A binding site crowded with lysine and arginine invites acidic partners, but here greasy patches lie among the positive charges. A binder must answer the charge without burying its own charges against grease, and must also reach the backbone of a nearby loop. That is the problem posed by our target, the chi subunit of DNA polymerase III from Gammaproteobacteria.

Target: MTRVTFYLLDSQGQNAEQFACRLIDKAWRGGMPMHIHTFDESSCKSMDQLLWSWREDSFLPHGIVSDTQNSTPESCALAKQSPITLGFDKPHLEQRRLLINLSPEIPTFFKDFSRVCEVVVQNPDQKAISRDKFRAYRQAGIEPEVHNMSALSQ

The starting binder was an antibody Fv, a heavy-chain and a light-chain variable domain, each numbered sequentially from its first residue.

Starting design: VH: QVQLQQSGPELVRPGVSVKISCKGSGYIFTGELLHWVKQSHAKSLEWIGVFAIEYGRANYNQKFKGRATMTVDKSSSTAYMELARLTSEDSAIYYCARIGPYYGDSDESGYWGQGTSVTVSS VL: DIVLTQSPASLAVSLGQRATISCRASESLLLLDMDYLNWFQQKPGQPPKLLISAASKRESGVPARFIGSGSGTDFSLNIHPVEEDDTAMYFCQQGVNLPYTFGGGTKLEIK

A model of the two together, with the target as the first chain:
Amino acid sequence: MTRVTFYLLDSQGQNAEQFACRLIDKAWRGGMPMHIHTFDESSCKSMDQLLWSWREDSFLPHGIVSDTQNSTPESCALAKQSPITLGFDKPHLEQRRLLINLSPEIPTFFKDFSRVCEVVVQNPDQKAISRDKFRAYRQAGIEPEVHNMSALSQ
Amino acid sequence: QVQLQQSGPELVRPGVSVKISCKGSGYIFTGELLHWVKQSHAKSLEWIGVFAIEYGRANYNQKFKGRATMTVDKSSSTAYMELARLTSEDSAIYYCARIGPYYGDSDESGYWGQGTSVTVSS
Amino acid sequence: DIVLTQSPASLAVSLGQRATISCRASESLLLLDMDYLNWFQQKPGQPPKLLISAASKRESGVPARFIGSGSGTDFSLNIHPVEEDDTAMYFCQQGVNLPYTFGGGTKLEIK
Repeated sequence: MTRVTFYLLDSQGQNAEQFACRLIDKAWRGGMPMHIHTFDESSCKSMDQLLWSWREDSFLPHGIVSDTQNSTPESCALAKQSPITLGFDKPHLEQRRLLINLSPEIPTFFKDFSRVCEVVVQNPDQKAISRDKFRAYRQAGIEPEVHNMSALSQ
Repeated sequence: QVQLQQSGPELVRPGVSVKISCKGSGYIFTGELLHWVKQSHAKSLEWIGVFAIEYGRANYNQKFKGRATMTVDKSSSTAYMELARLTSEDSAIYYCARIGPYYGDSDESGYWGQGTSVTVSS
Repeated sequence: DIVLTQSPASLAVSLGQRATISCRASESLLLLDMDYLNWFQQKPGQPPKLLISAASKRESGVPARFIGSGSGTDFSLNIHPVEEDDTAMYFCQQGVNLPYTFGGGTKLEIK
């Protein structure tokens, strides 16, 4: 049964993608295979670059599983074997436990995962988008958990 | 026009079960969250649970978990709520409802069935 | 469970005057800049009808004389001017956390 968690971030000095990198690092160190879902190819490429550079000693091995201009069937099949996968469409993955959603809508394939993490920077536009996601998860019969990270920033 | 039509009044003895039906018409039934609500003689309202029809998932108020069972027959657009081991405290009006505007798909807000009176008497 | 406390329990108001009904929540109903508080009207012999969602949003077909306000833990429903058709029970309801809960209700009568 899929569990959904919303992480609410302070709009001052907190960045959704940077916070996601910390979640990814913790999950990878815990041996949890995961998928990172982005809005489009541009945001996917940005997140790919960030995963390599977000910390000077960063080592988060990952593969892009969505079709890009230079992908081949062989390169996609190899990427799917990475413990961390990244994409912007349905990933067609076997048995992933964690989905980190960085797109503005809930993914249609979210039920294929046992856990989903939503990251929300609390500015007005992102709050509105996240309210729509909260409603969509409830329409799917899921009551999301909410963690306010602003209270924990101390 | 959206309508929720509930089954008729029930008079039952303590210890038995009752099964209330709620038939939807005038809209697409499968995309809905359907709530069940109890209204006691003191006019207080108590939420029993919600059923996500498309996904077949229920969330129950803990006070009713294990006694209340919500199901749906999609082919007939009919939802059911069965309440077991009735006592006199279960004597109430039971509603099925779309509580709150998840869709905003009509001019009218919130759609409730007409209510089903359940009387538990020895 | 989130407790909603309504006051007063009963209210008699002259035609054309203002009725004020309050609802206080034991926990904040605010999530992502939305207050998950609804107001329902229940006329005698009828099921409840949703009047106000999100603390202040009037539902379609609800007259402008119904005004919801407040945020967080303190909310009110104002009816001005009160008309004969407003004789009903009024309930607040929270939808922020399971189980969803209702206030105890306020009976409005026209004197």

The structures and the effects on binding are all computed from models; none has been tested in the laboratory.

On the target, K127, R131, R135 and R138 supplied positive charge, F6, L8, V120, F134 and V146 supplied grease, and G141 and E143 sat in a loop. Each design altered the current lead, meaning the best so far, so try guessing each result before I give it.

The first design made four changes: heavy-chain L to M at position 33 and R to L at position 57, with light-chain D to Q at position 33 and L to K at position 98. The old residues touched, in turn, target R138 and Q139; M1 and G141; K127, through a salt bridge; and E143. Against the target, the set was predicted to be strongly unfavorable, so the start remained the lead. The model settled on no reliable placement, leaving the new contacts unknown. Losing the negative charge opposite K127 may have contributed.

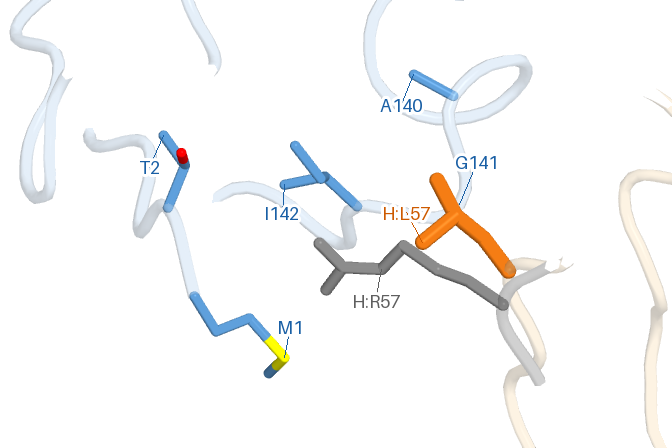
Heavy-chain R to L at position 57, laid onto the earlier pose near target M1 and G141, with the old side chain gray, the new one orange and the target blue. Each close-up shows one of several predicted models, with close polar atoms joined by dashes; the text follows the consensus of the predictions, so the two can differ.

Next came heavy-chain P to E at position 101, with light-chain L to E at position 31, M to E at position 34 and Y to W at position 100. P101 had only grazed target R135, L31 lay against F134 and V146, M34 against R131, and Y100 hydrogen-bonded to R138. Together these changes were predicted to make binding much weaker, and they were dropped. Again no dependable contacts emerged. One plausible cost was a charged glutamate at position 31, facing greasy F134 and V146.

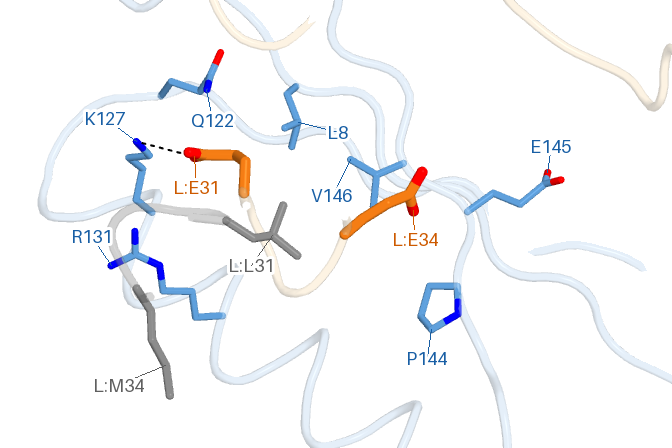
Light-chain L to E at position 31 and M to E at position 34, near target R131 and V146.

The third design made one change, light-chain L to R at position 32. In the first light-chain loop, L32 touched target L8, K127, S130 and R131, and its backbone hydrogen-bonded to R131. With arginine there, the binder was expected to bind far less tightly, and leucine stayed. The new contacts could not be modelled with confidence, but a positive charge placed near K127 and R131 would probably be repelled.

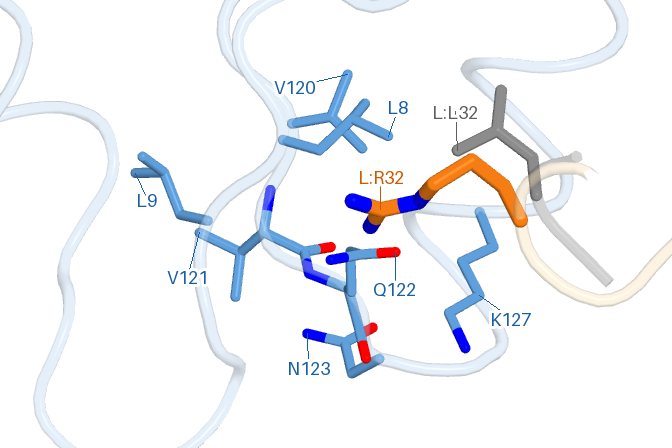
Light-chain L to R at position 32, laid onto the earlier pose near target L8, V120 and K127.

Then, again alone, light-chain D to E at position 33. D33 formed the salt bridge with target K127. Compared with the current lead, glutamate was predicted to produce much looser binding, so aspartate was kept. The model gave no trustworthy view of the new side chain. Since the charge was unchanged, the likely culprit was glutamate's extra length.

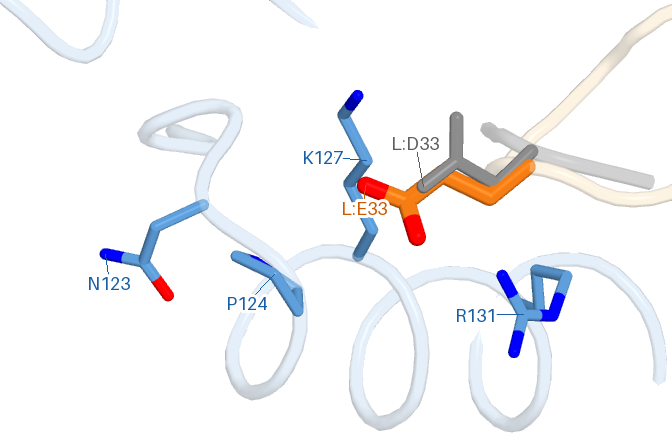
Light-chain D to E at position 33, laid onto the earlier pose near target K127 and R131.

The fifth design combined heavy-chain A to S at position 52 and N to T at position 59 with light-chain Y to V at position 36 and Y to N at position 100. A52 only brushed the target at Q139, A140 and G141; the N59 side chain hydrogen-bonded to the backbone of G141; Y36 lay against F134, and Y100 met R138. With all four in place, predicted binding fell far below that of the current lead, which stood. The new interface was unresolved, though the smaller side chains at 36 and 100 would probably cover less of F134 and R138.

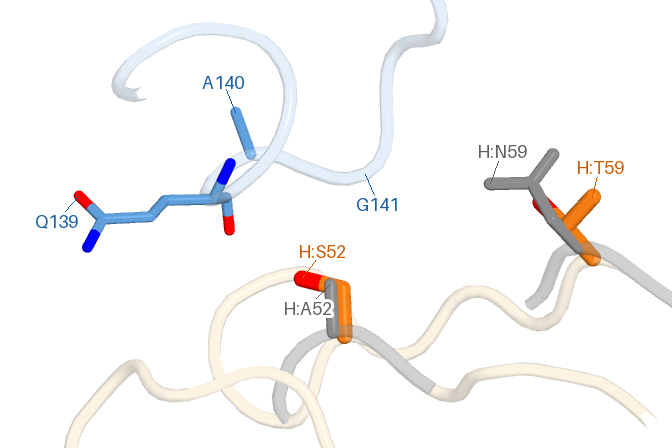
Heavy-chain A to S at position 52 and N to T at position 59, laid onto the earlier pose near target Q139, A140 and G141.

Heavy-chain L to F at position 33 was tried by itself. L33, in the first heavy-chain loop, rested on target R138 and Q139. Against the target, phenylalanine was predicted to be strongly unfavorable, and leucine remained. No firm contacts could be assigned to it; its greater bulk may simply not have fitted.

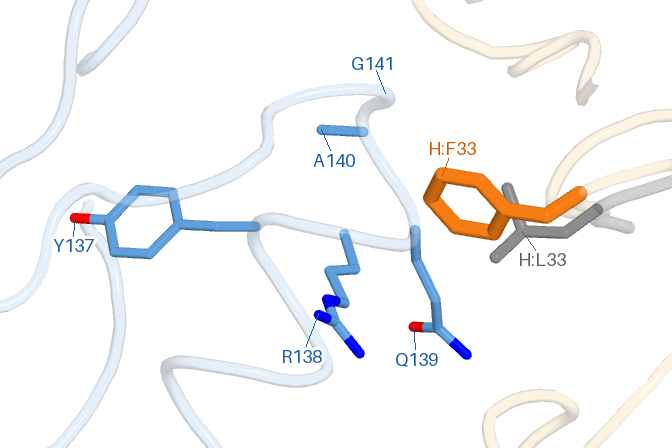
Heavy-chain L to F at position 33, laid onto the earlier pose near target R138 and Q139.

Another single change followed, heavy-chain Y to L at position 55. Y55, in the second heavy-chain loop, lay against target K111 and A140. Leucine was predicted to make binding much weaker, so tyrosine stayed. The replacement's contacts were uncertain, but leucine lacks the aromatic ring that can sit well against a lysine.

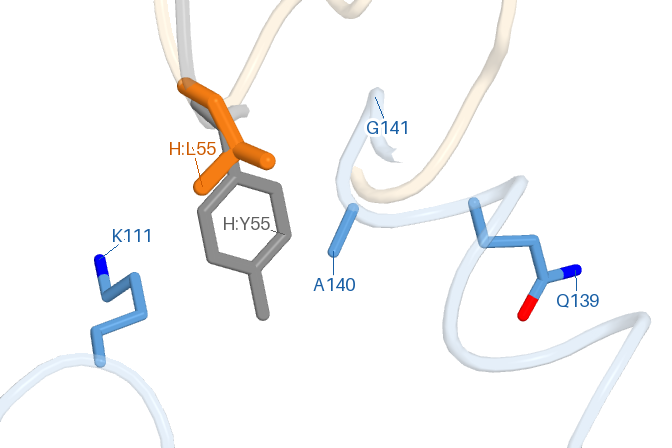
Heavy-chain Y to L at position 55, laid onto the earlier pose near target K111 and A140.

The eighth design took heavy-chain R to Q at position 57 and Y to R at position 103, plus light-chain L to R at position 31 and Y to W at position 36. R57 touched target M1 and hydrogen-bonded to the backbone of G141; Y103 skimmed R135; L31 met F134 and V146, and Y36 met F134. With this set, the binder was expected to bind far less tightly, and the lead was unchanged. No clear interface was modelled. Arginine at 103, close to target R135, may have added repulsion.

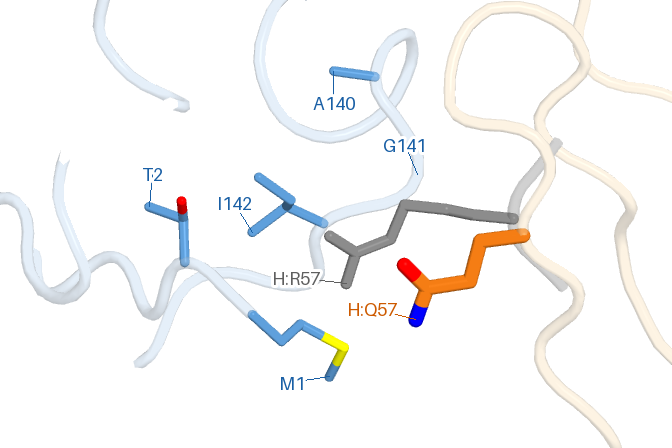
Heavy-chain R to Q at position 57, laid onto the earlier pose near target M1 and G141.

Next, heavy-chain R to Y at position 57 joined light-chain L to Y at position 31, L to D at position 32 and Y to V at position 36. The old residues were the ones already described at G141, F134, V146 and the L8 to R131 patch. Compared with the current lead, the combination was predicted to produce much looser binding, and it was set aside. Its contacts stayed unclear. Aspartate at 32 might have attracted K127 and R131, so charge does not explain the result; lost greasy contact with L8 might.

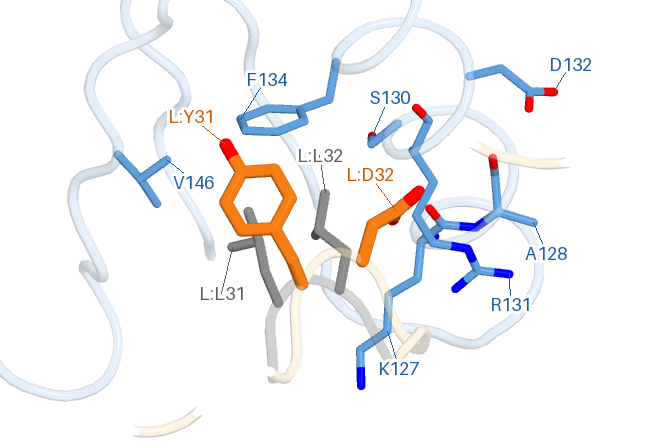
Light-chain L to Y at position 31 and L to D at position 32, laid onto the earlier pose near target K127, R131 and F134.

The tenth design carried heavy-chain A to P at position 52 and Y to F at position 103, with light-chain L to I at position 32 and Y to L at position 100. A52 and Y103 had made only marginal contact, L32 covered the patch around target R131, and Y100 hydrogen-bonded to R138. Once these were in, binding was expected to decrease greatly relative to the current lead, which held. The model could not place the new side chains securely. Leucine at 100 cannot make tyrosine's side-chain hydrogen bond, a possible part of the loss.

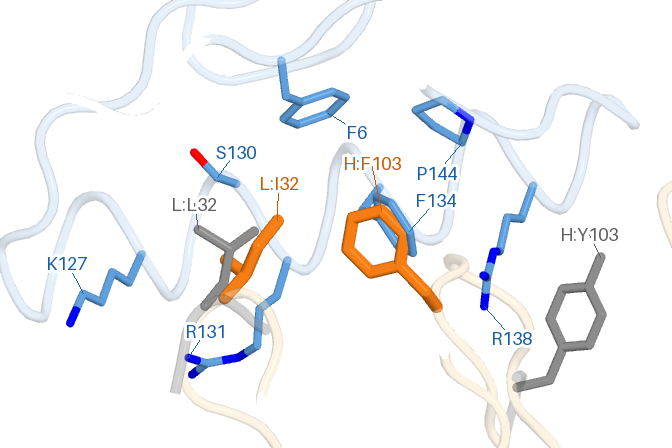
Heavy-chain Y to F at position 103 and light-chain L to I at position 32, laid onto the earlier pose near target R131, F134 and R138.

Then came heavy-chain R to N at position 57, alone. R57 had touched target M1 and G141, with its side chain hydrogen-bonded to the G141 backbone. Against the target, asparagine was predicted to be strongly favorable, and this design became the current lead. N57 kept the hydrogen bond to G141 but lost M1. Elsewhere, the backbones of heavy-chain P101 and D105 gained hydrogen bonds to R135, while light-chain L32 exchanged L8 for V120. Asparagine's shorter, uncharged but polar side chain probably suited this spot better.

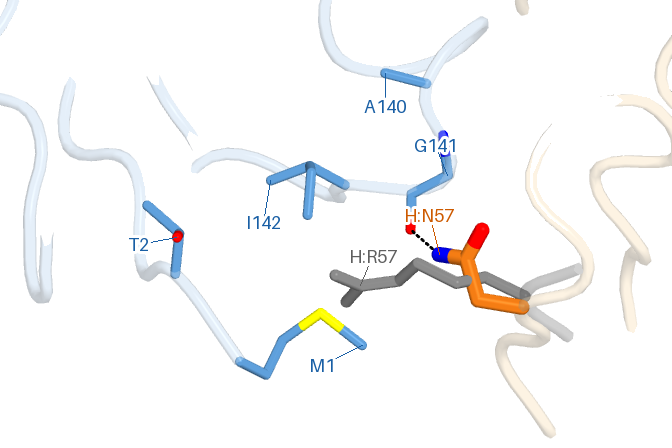
Heavy-chain R to N at position 57, near target M1 and G141.

On that new lead, the next design made heavy-chain N to D at position 57 and G to R at position 104, with light-chain Y to G at position 36 and L to V at position 98. N57 held target G141, the G104 backbone hydrogen-bonded to Q139, Y36 lay on F134, and L98 on E143. The four were predicted to make binding much weaker, and N57 was retained. No reliable new contacts appeared. Glycine at 36 has no side chain to cover F134, which may have hurt.

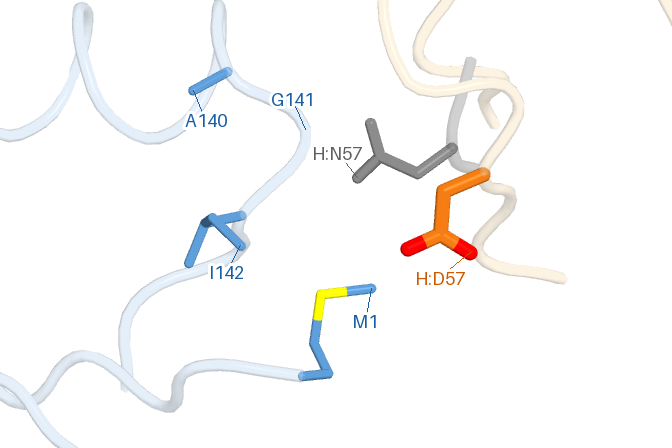
Heavy-chain N to D at position 57, laid onto the earlier pose near target M1 and G141.

Heavy-chain L to Q at position 33 and Y to T at position 55 were then combined with light-chain L to V at position 31 and N to Y at position 97. L33 now touched target Q139, Y55 touched K111 and A140, L31 touched F134 and V146, and N97 lay at the edge of R138 and E143. With these changes, the binder was expected to bind far less tightly, so the lead carried on. The contacts were again unresolved; threonine, much smaller than tyrosine, probably covered less of K111.

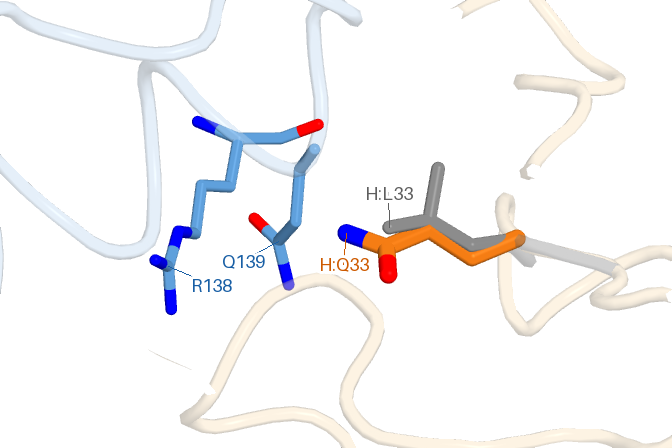
Heavy-chain L to Q at position 33, laid onto the earlier pose near target R138 and Q139.

The following design had heavy-chain D to N at position 105 and S to L at position 106, with light-chain L to G at position 31 and Y to W at position 36. The D105 backbone hydrogen-bonded to target R135, S106 lay at its margin, and L31 and Y36 both met F134. Compared with the current lead, the set was predicted to produce much looser binding, and none of it was kept. The model offered no secure placement. Glycine at 31 would give up leucine's greasy cover of F134 and V146, a likely cost.

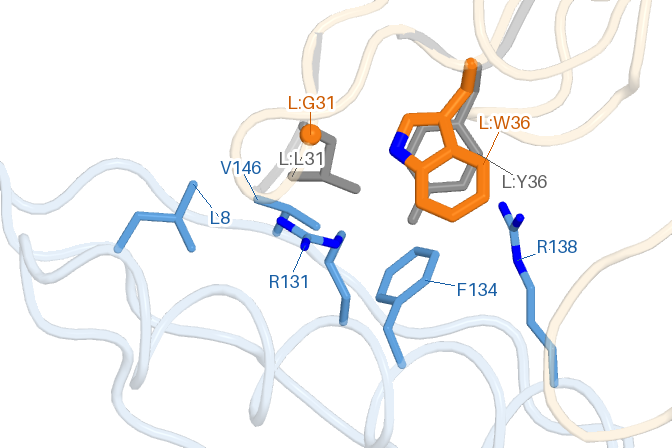
Light-chain L to G at position 31 and Y to W at position 36, laid onto the earlier pose near target F134 and V146.

After that came heavy-chain S to R at position 106, with light-chain L to F at position 32, V to R at position 96 and L to Q at position 98. S106 sat at the margin of target R135, L32 touched V120, S130 and R131, the V96 backbone hydrogen-bonded to R138, and L98 lay against E143. Once all four were considered, binding was expected to increase clearly relative to the current lead, and the design replaced it. F32 kept its backbone bond to R131 and added F6 and F134; the Q98 backbone gained a hydrogen bond to E143. R96 kept its backbone bond, and R106 remained marginal. The larger aromatic ring at 32 probably covered more grease, but the four were never separated.

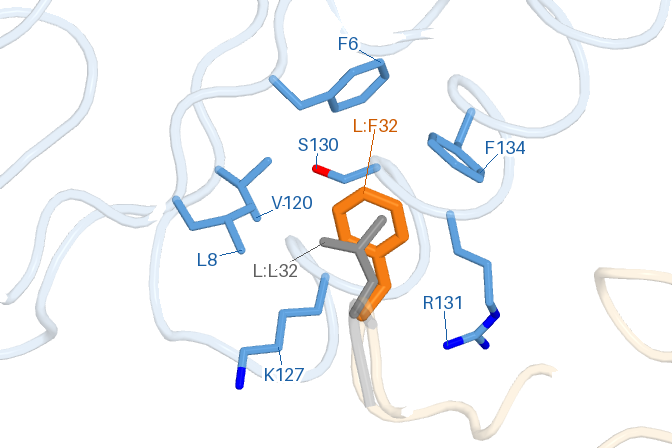
Light-chain L to F at position 32, near target F6, V120, R131 and F134.

That design finished as the overall best, predicted to bind far more tightly than the start.

Final design: VH: QVQLQQSGPELVRPGVSVKISCKGSGYIFTGELLHWVKQSHAKSLEWIGVFAIEYGNANYNQKFKGRATMTVDKSSSTAYMELARLTSEDSAIYYCARIGPYYGDRDESGYWGQGTSVTVSS VL: DIVLTQSPASLAVSLGQRATISCRASESLLLFDMDYLNWFQQKPGQPPKLLISAASKRESGVPARFIGSGSGTDFSLNIHPVEEDDTAMYFCQQGRNQPYTFGGGTKLEIK

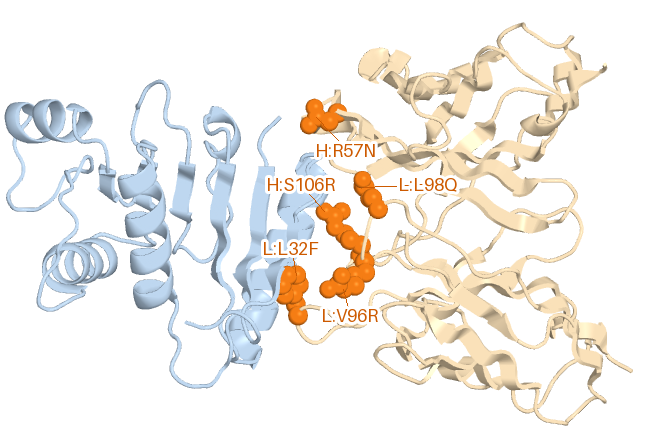
The whole final complex, with the target pale blue, the binder pale orange and the side chains that differ from the start shown as orange spheres.

So what does this target want? At light-chain 32, the predictions favored a greasy side chain, with phenylalanine in the final design, and disfavored arginine, which failed alone. At light-chain 33 they favored a short acid facing K127; even glutamate failed alone. Heavy-chain 33 favored leucine over phenylalanine, and heavy-chain 55 favored tyrosine over leucine, both in single changes.

At heavy-chain 57, asparagine clearly beat arginine, although in the final model it touched M1 and its bond to G141 was no longer listed. N59 still held that loop's backbone.

Other lessons are less certain, because the changes came in groups. Light-chain L31, Y36 and Y100 lay against F134, V146 and R138, and every design that replaced any of them was predicted to be much worse. Keeping them is the cautious choice. Glutamine at light-chain 98 and arginines at light-chain 96 and heavy-chain 106 were tolerated in the final combination, but their separate worth is unknown. Overall, the predictions favor greasy and aromatic cover around F134, one short acid at K127, and small polar side chains by G141. They advise against adding positive charge beside K127 and R131.